Scientist: The target is a DUF6285 domain-containing protein: MRDQPTAANLLDTALKIYRERLLPLLPAEHRYEALMVANAIAISARQVEAGDAPLEEARRRLAAIYPDDDGSLSDLETRLSSEIRQGAFDQDGPNRDAAFDYLWWRTRAKAAESNPRASQLRG

The starting minibinder is: MDYDKLRKDLVEEAKKYAEERGIEFDPEDLDPDDPLVIILTYLFKKAKEALENGEDEEEIEELIEDPLDLILNLNVKYWLKKN

The predicted pose of the binder on its target:
Amino acid sequence: MRDQPTAANLLDTALKIYRERLLPLLPAEHRYEALMVANAIAISARQVEAGDAPLEEARRRLAAIYPDDDGSLSDLETRLSSEIRQGAFDQDGPNRDAAFDYLWWRTRAKAAESNPRASQLRG
Amino acid sequence: MDYDKLRKDLVEEAKKYAEERGIEFDPEDLDPDDPLVIILTYLFKKAKEALENGEDEEEIEELIEDPLDLILNLNVKYWLKKN
């Protein structure tokens, strides 16, 4: 158990101060960069809060798609993307459903980390 | 799939999406060989096909917006590395 404030709490606080106190001081010509910094802080806070659980789930799902491949998460995602690009999932096949479920789950999980609207959906 | 055509379609939609939100988007910052870009291009294609086939519009809007949001977030990461 980590002490408070946690890393996510610190990032949330830094983001709030940045938006409320620092952004108004920046010239309009730097607005794009300032928003990119705010986005980077927000994404980091959500990733820290999520911890390793999404990565563990991703590996579990990829292992079900490629049961004989003991590669890293990165290796398995690279393999999946390469097969997608080559058309392996354009037609029905033995892993297509598992691959689709993985891709949508992974995409929604990452989007929730970076899109407050998605994370605030009632449900 | 015709990846190059589909990726260009995704990029064009991401540009429109970014303009609506006041976000700059530079497609040259996206690596076309990045596994995530490939995955998102494929998912975007599937979402558009579902929409053309008359599937639930509200559910499909979520499927379209999630890939676009992630493309914009990748642009942030690549932009920050570049600078």

Colleague: All structures and binding effects here are computed predictions, not measurements.

Scientist: The first step is E24L, at a binder loop residue that rests against target Y32. Would the binder hold on more firmly?

Colleague: Yes, a firmer hold is predicted, and this becomes the current lead. Leucine still touches Y32, so the benefit may come from removing a charge beside that aromatic ring.

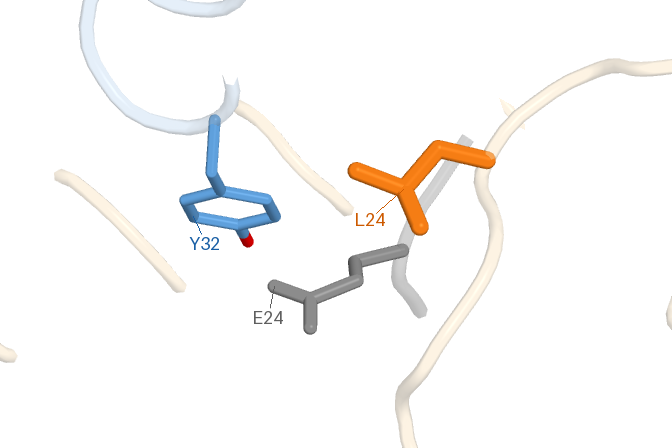
E24L beside target Y32, with the old side chain gray, the new one orange and the target blue. Each close-up shows one of several predicted models, with close polar atoms joined by dashes; the text follows the consensus of the predictions, so the two can differ.

Scientist: Suppose we swap in R21H and D66Y. In helix 1, R21 has no stable target contact; in helix 3, D66 forms a salt bridge with target R108 and touches A111. Is that an upgrade?

Colleague: No, a predicted downgrade. H21 makes no lasting contact either, while Y66 lies against target R108 and A118. Losing the negative charge near R108 may hurt, though the two mutations aren't separated here.

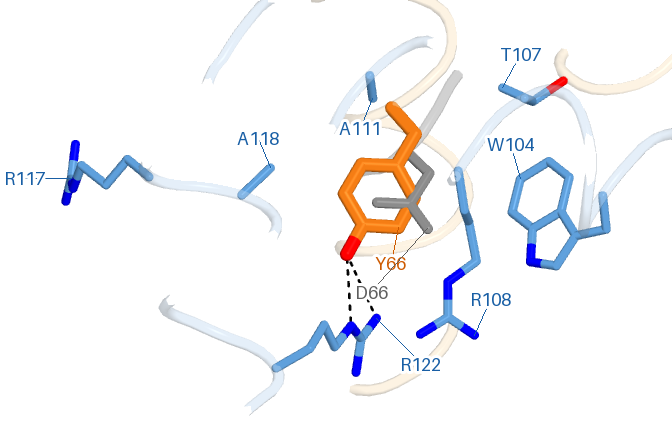
D66Y with target R108, A111 and A118.

Scientist: If D66G alone replaced that aspartate beside target R108, would binding stay the same?

Colleague: No, it is expected to decrease. Glycine only grazes target T107 and A111. It offers R108 no opposite charge, and its flexibility may also loosen the helix.

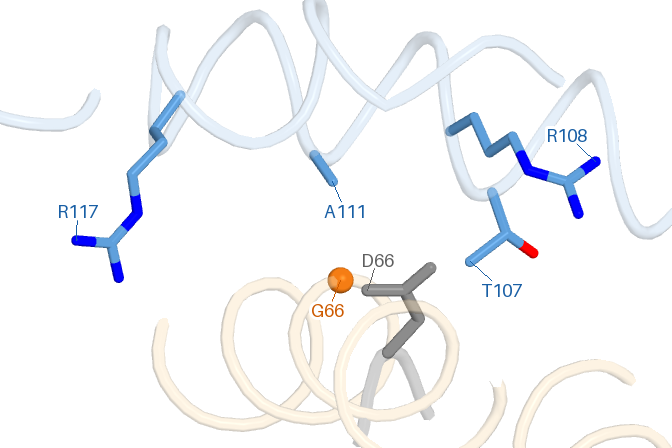
D66G with target T107, R108 and A111.

Scientist: In helix 2, Y42 contacts target I84, F89 and L103 and hydrogen-bonds to the F89 backbone. Would Y42I grip more firmly?

Colleague: No, the modelled grip is far weaker. Isoleucine keeps only the I84 contact, probably because it is too short to span the hydrophobic patch that the ring covers.

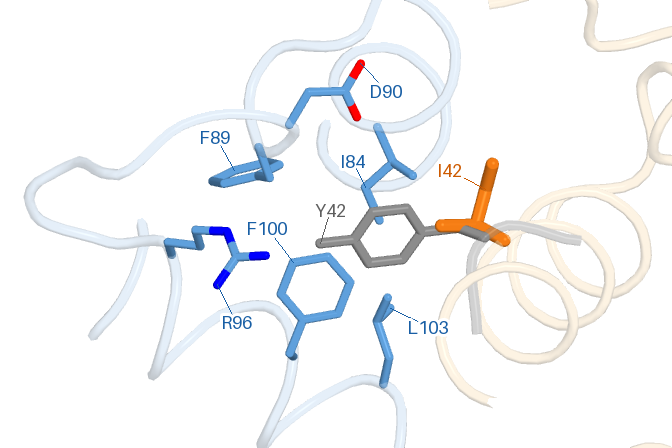
Y42I with target I84, F89 and L103.

Scientist: Also in helix 2, I38 sits against target S81, I84 and R85, while K45 brushes target D90. Would I38E with K45D be an upgrade?

Colleague: No, a large predicted downgrade. E38 hydrogen-bonds to S81 and pairs with R85, but binder D33 loses its own salt bridge to R85, and D45 has no steady partner. The new polar contacts may be poor compensation for hydrophobic packing, although K45D could share the blame.

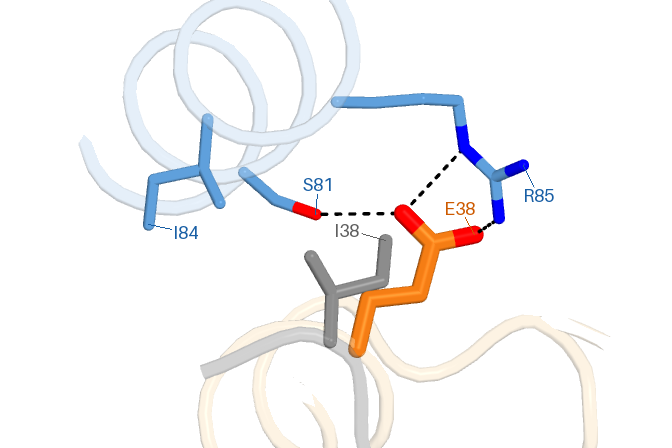
I38E with target S81, I84 and R85.

Scientist: Would binding hold steady with D33K and I38A, changing both the loop aspartate paired with target R85 and that same isoleucine?

Colleague: No, it is predicted to fall sharply. The binder can't be placed reliably, so its new contacts are unknown. Lysine might repel R85 and alanine might leave a gap, but that is only chemical inference.

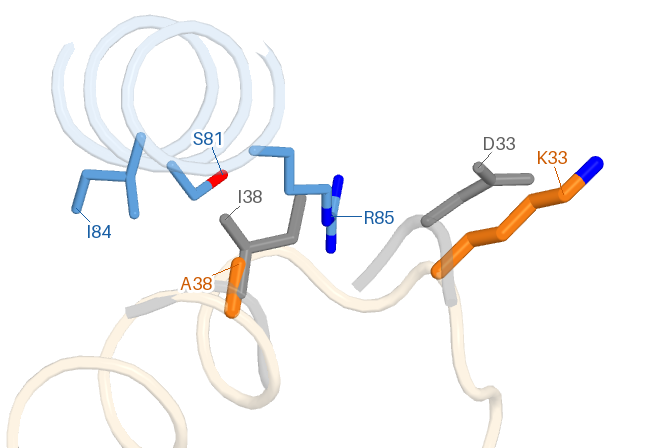
I38A and D33K with target S81, I84 and R85.

Scientist: The backbone of binder loop residue P32 hydrogen-bonds to target R85. In helix 3, D69 hydrogen-bonds to target N115 and forms a salt bridge with R117. Would P32Y plus D69W tighten the hold?

Colleague: No, the computed hold is weaker. The tyrosine finds no stable contact, and W69 leans on target A111, S114 and N115. Both positions give up polar interactions, so either could be responsible.

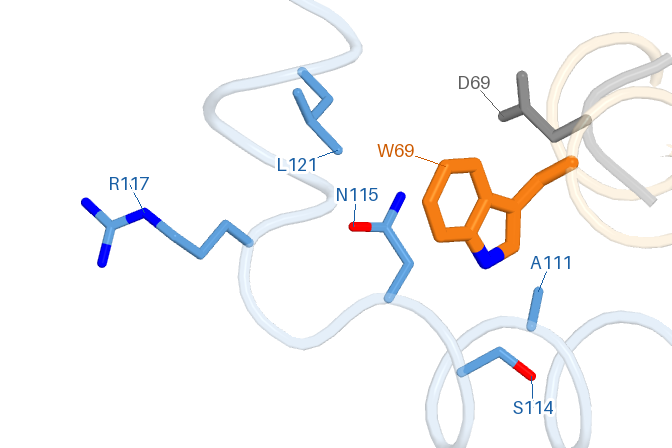
D69W with target A111, S114, N115 and R117.

Scientist: L36, in the binder's helix 2, only just reaches target K110. Would L36W be an upgrade?

Colleague: Yes, a predicted upgrade, and it joins E24L in the current lead. Tryptophan lies against target E77, R106 and K110 and hydrogen-bonds to E77. Its broad ring probably suits the carbon stretches of those charged side chains, while its NH serves as a donor. The binder also shifts on the target, so the effect may not be purely local.

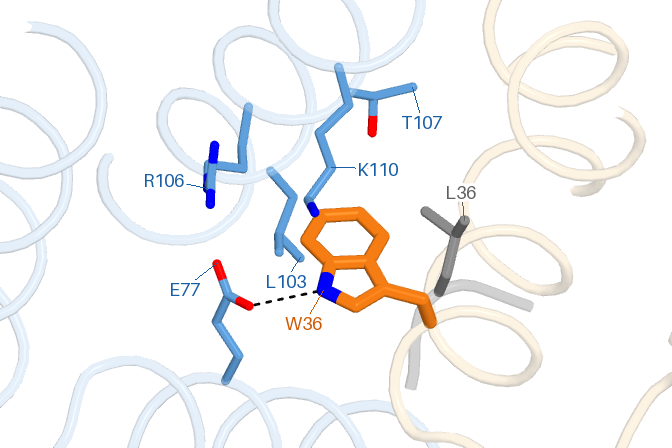
L36W with target E77, R106 and K110.

Scientist: In helix 3, N73 touches target I43 and S114, hydrogen-bonding to the serine. If N73K were the only change, would binding stay the same?

Colleague: No, predicted binding drops. Lysine keeps the I43 contact but loses S114, which suggests that the hydrogen bond is useful.

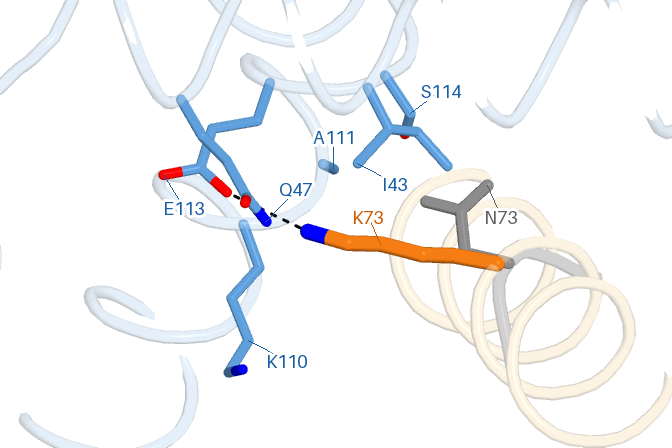
N73K with target I43 and S114.

Scientist: Binder loop residue L24 now touches target Y32 and M36. Would L24S hold more firmly?

Colleague: No, about as firmly in the prediction, so leucine stays. Serine touches the same pair, suggesting that being rid of glutamate matters more here than having a large hydrophobic group.

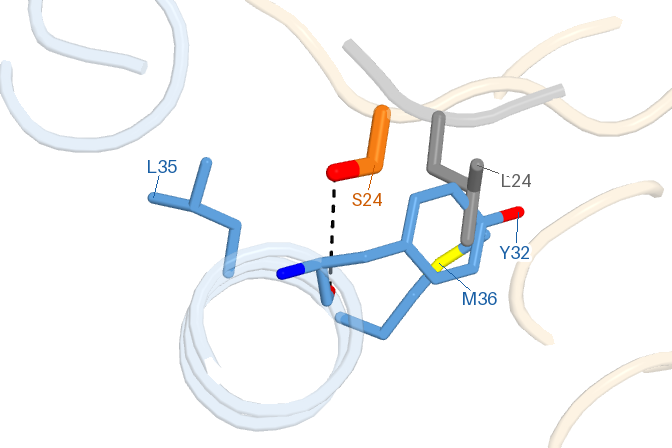
L24S with target Y32, L35 and M36.

Scientist: In helix 2, K46 rests on target F100, close to the target's similarly charged R96. Is K46I an upgrade?

Colleague: No, it is predicted to be a wash and isn't kept. Isoleucine retains the F100 contact and removes the charge, so any repulsion from R96 seems to cost little.

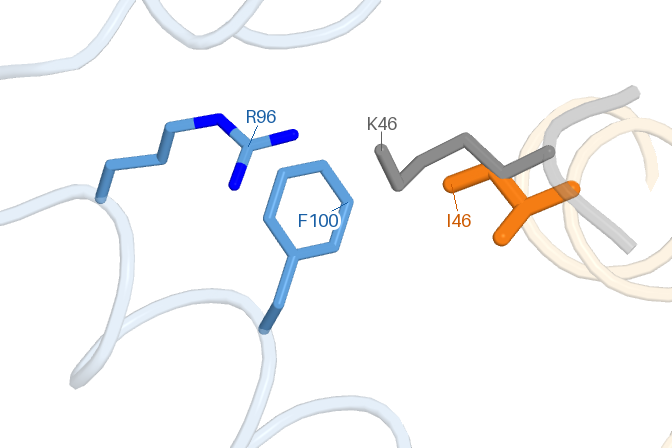
K46I with target R96 and F100.

Scientist: Would binding be unchanged by W36Y, replacing the ring that spans target E77, R106 and K110?

Colleague: No, a large decrease is expected. Tyrosine touches only K110, and the E77 hydrogen bond disappears. Being aromatic apparently isn't enough; tryptophan's size and donor geometry probably both matter.

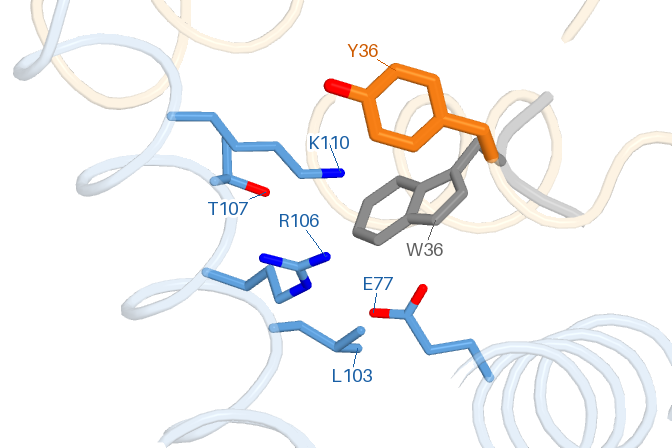
W36Y with target E77, R106 and K110.

Scientist: In helix 3, L63 sits against target W104. Would L63M give a firmer grip?

Colleague: No, the modelled grip is much the same, and leucine stays. Methionine also meets W104, so either hydrophobic side chain seems adequate.

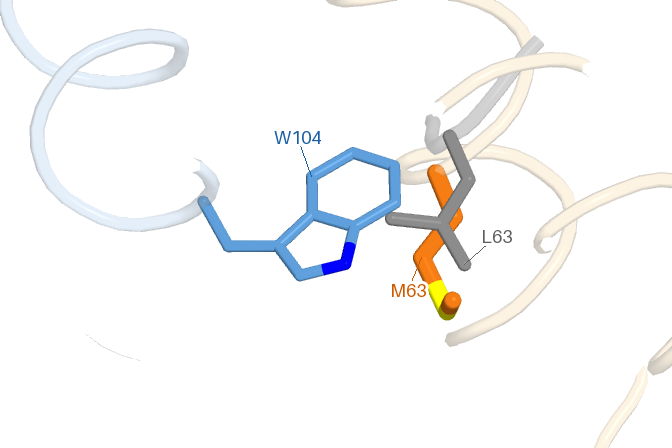
L63M with target W104.

Scientist: Suppose we combine W36K and E62V. W36 has its three target partners, and E62, in helix 3, forms salt bridges with target R108 and R122. An upgrade?

Colleague: No, a steep predicted downgrade. K36 makes no lasting contact, and V62 merely skims R108. Lysine may be unwelcome near the target's positive R106 and K110, but the lost salt bridges could contribute too.

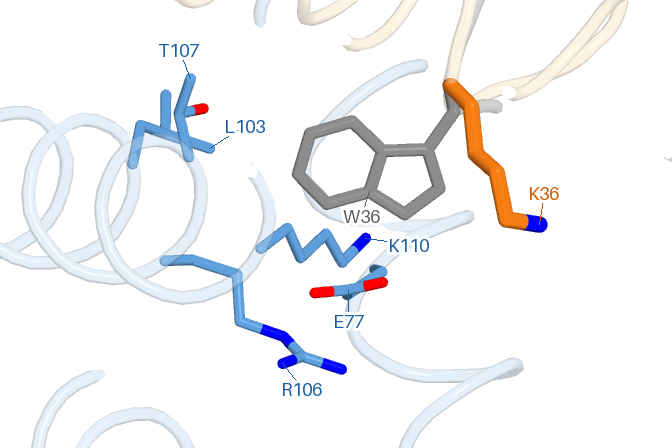
W36K with target E77, R106 and K110.

Scientist: E59, in the binder's helix 3, has no stable target contact. With only E59D, would binding stay the same?

Colleague: Yes, about the same by prediction, and it isn't carried forward. Aspartate keeps the charge and also lacks a steady partner, which probably explains the indifference.

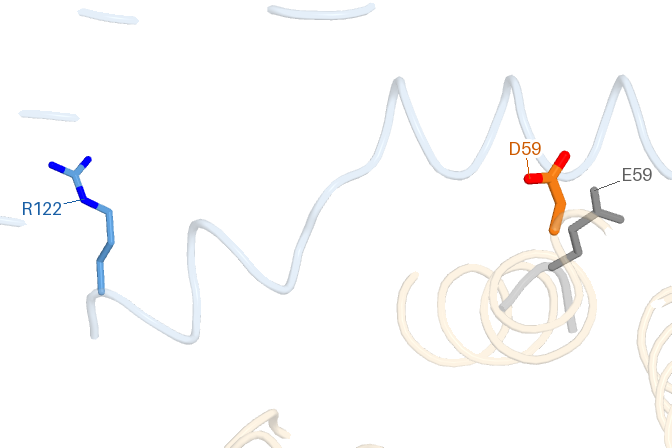
E59D with target R122.

Scientist: Binder D66 still lies against target R108 and forms a salt bridge with it. Would D66E hold more firmly?

Colleague: No, the computed hold is similar, so aspartate stays. Glutamate touches target R108 and A111 without a clear salt bridge. Given the tyrosine and glycine results, a nearby negative charge may matter more than exact pairing.

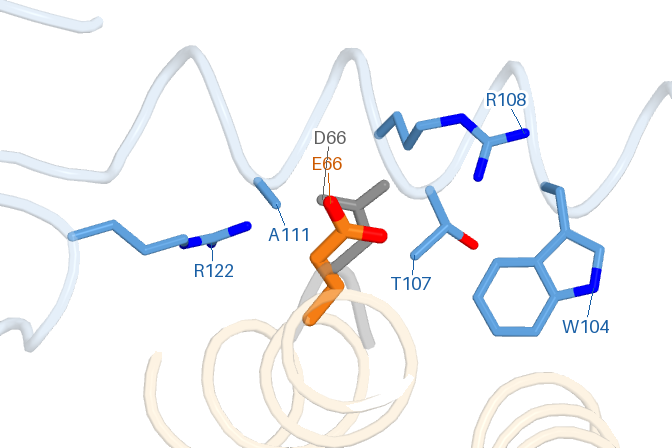
D66E with target R108 and A111.

Scientist: In helix 3, P67 touches target W104, while N73 contacts target I43 and hydrogen-bonds to S114. Would P67I with N73E be an upgrade?

Colleague: Yes, a predicted upgrade, and both enter the current lead. I67 only brushes target T107, while E73 keeps the I43 contact and the S114 hydrogen bond. Elsewhere, binder M1 and I38 pick up contacts with target I84. Replacing proline may relax the helix, or glutamate may suit its site better, but neither mutation is tested alone.

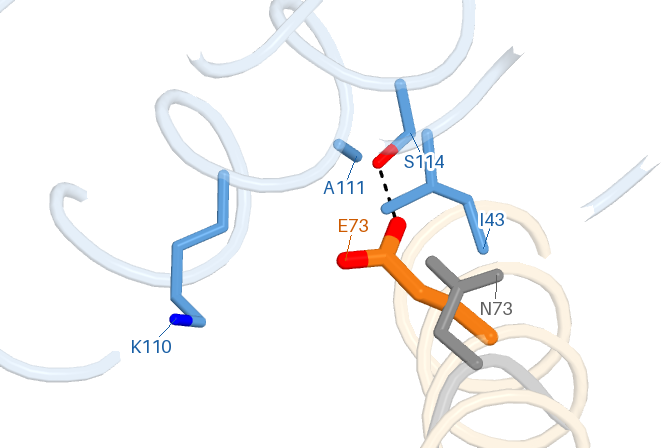
N73E with target I43 and S114.

Scientist: Which design ranks highest overall?

Colleague: The one carrying E24L, L36W, P67I and N73E, which is predicted to bind far better than the start: MDYDKLRKDLVEEAKKYAEERGILFDPEDLDPDDPWVIILTYLFKKAKEALENGEDEEEIEELIEDILDLILELNVKYWLKKN

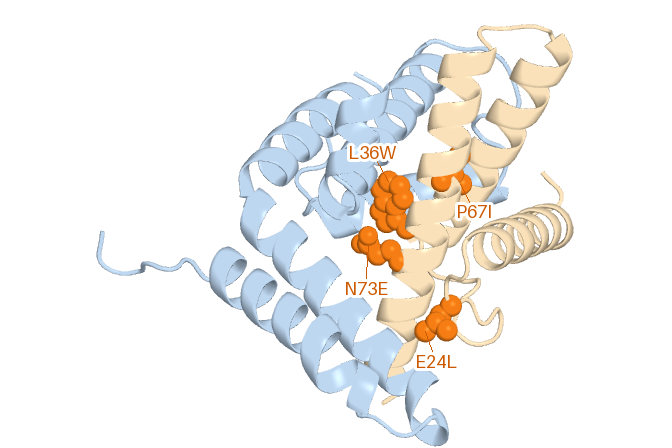
The final complex, with the target pale blue, the binder pale orange and side chains that differ from the start as orange spheres.

Scientist: So what does this target want from a binder?

Colleague: The predictions favor large, well-fitted side chains on helix 2: tryptophan at 36 against target E77, R106 and K110, and tyrosine at 42 across target I84, F89 and L103. They probably also favor hydrophobic I38, with loop residue D33 pairing with target R85, though that evidence comes from double mutations.

On helix 3, they favor an acidic residue at 66 near target R108 and a hydrogen-bond partner at 73 for target S114. Keeping the acids at 62 and 69 looks prudent. Binder position 24 does well with uncharged leucine or serine, while 46, 59 and 63 tolerate the substitutions tried.

The predictions argue against smaller side chains at 36 or 42, removing the negative charge at 66, and lysine at 73.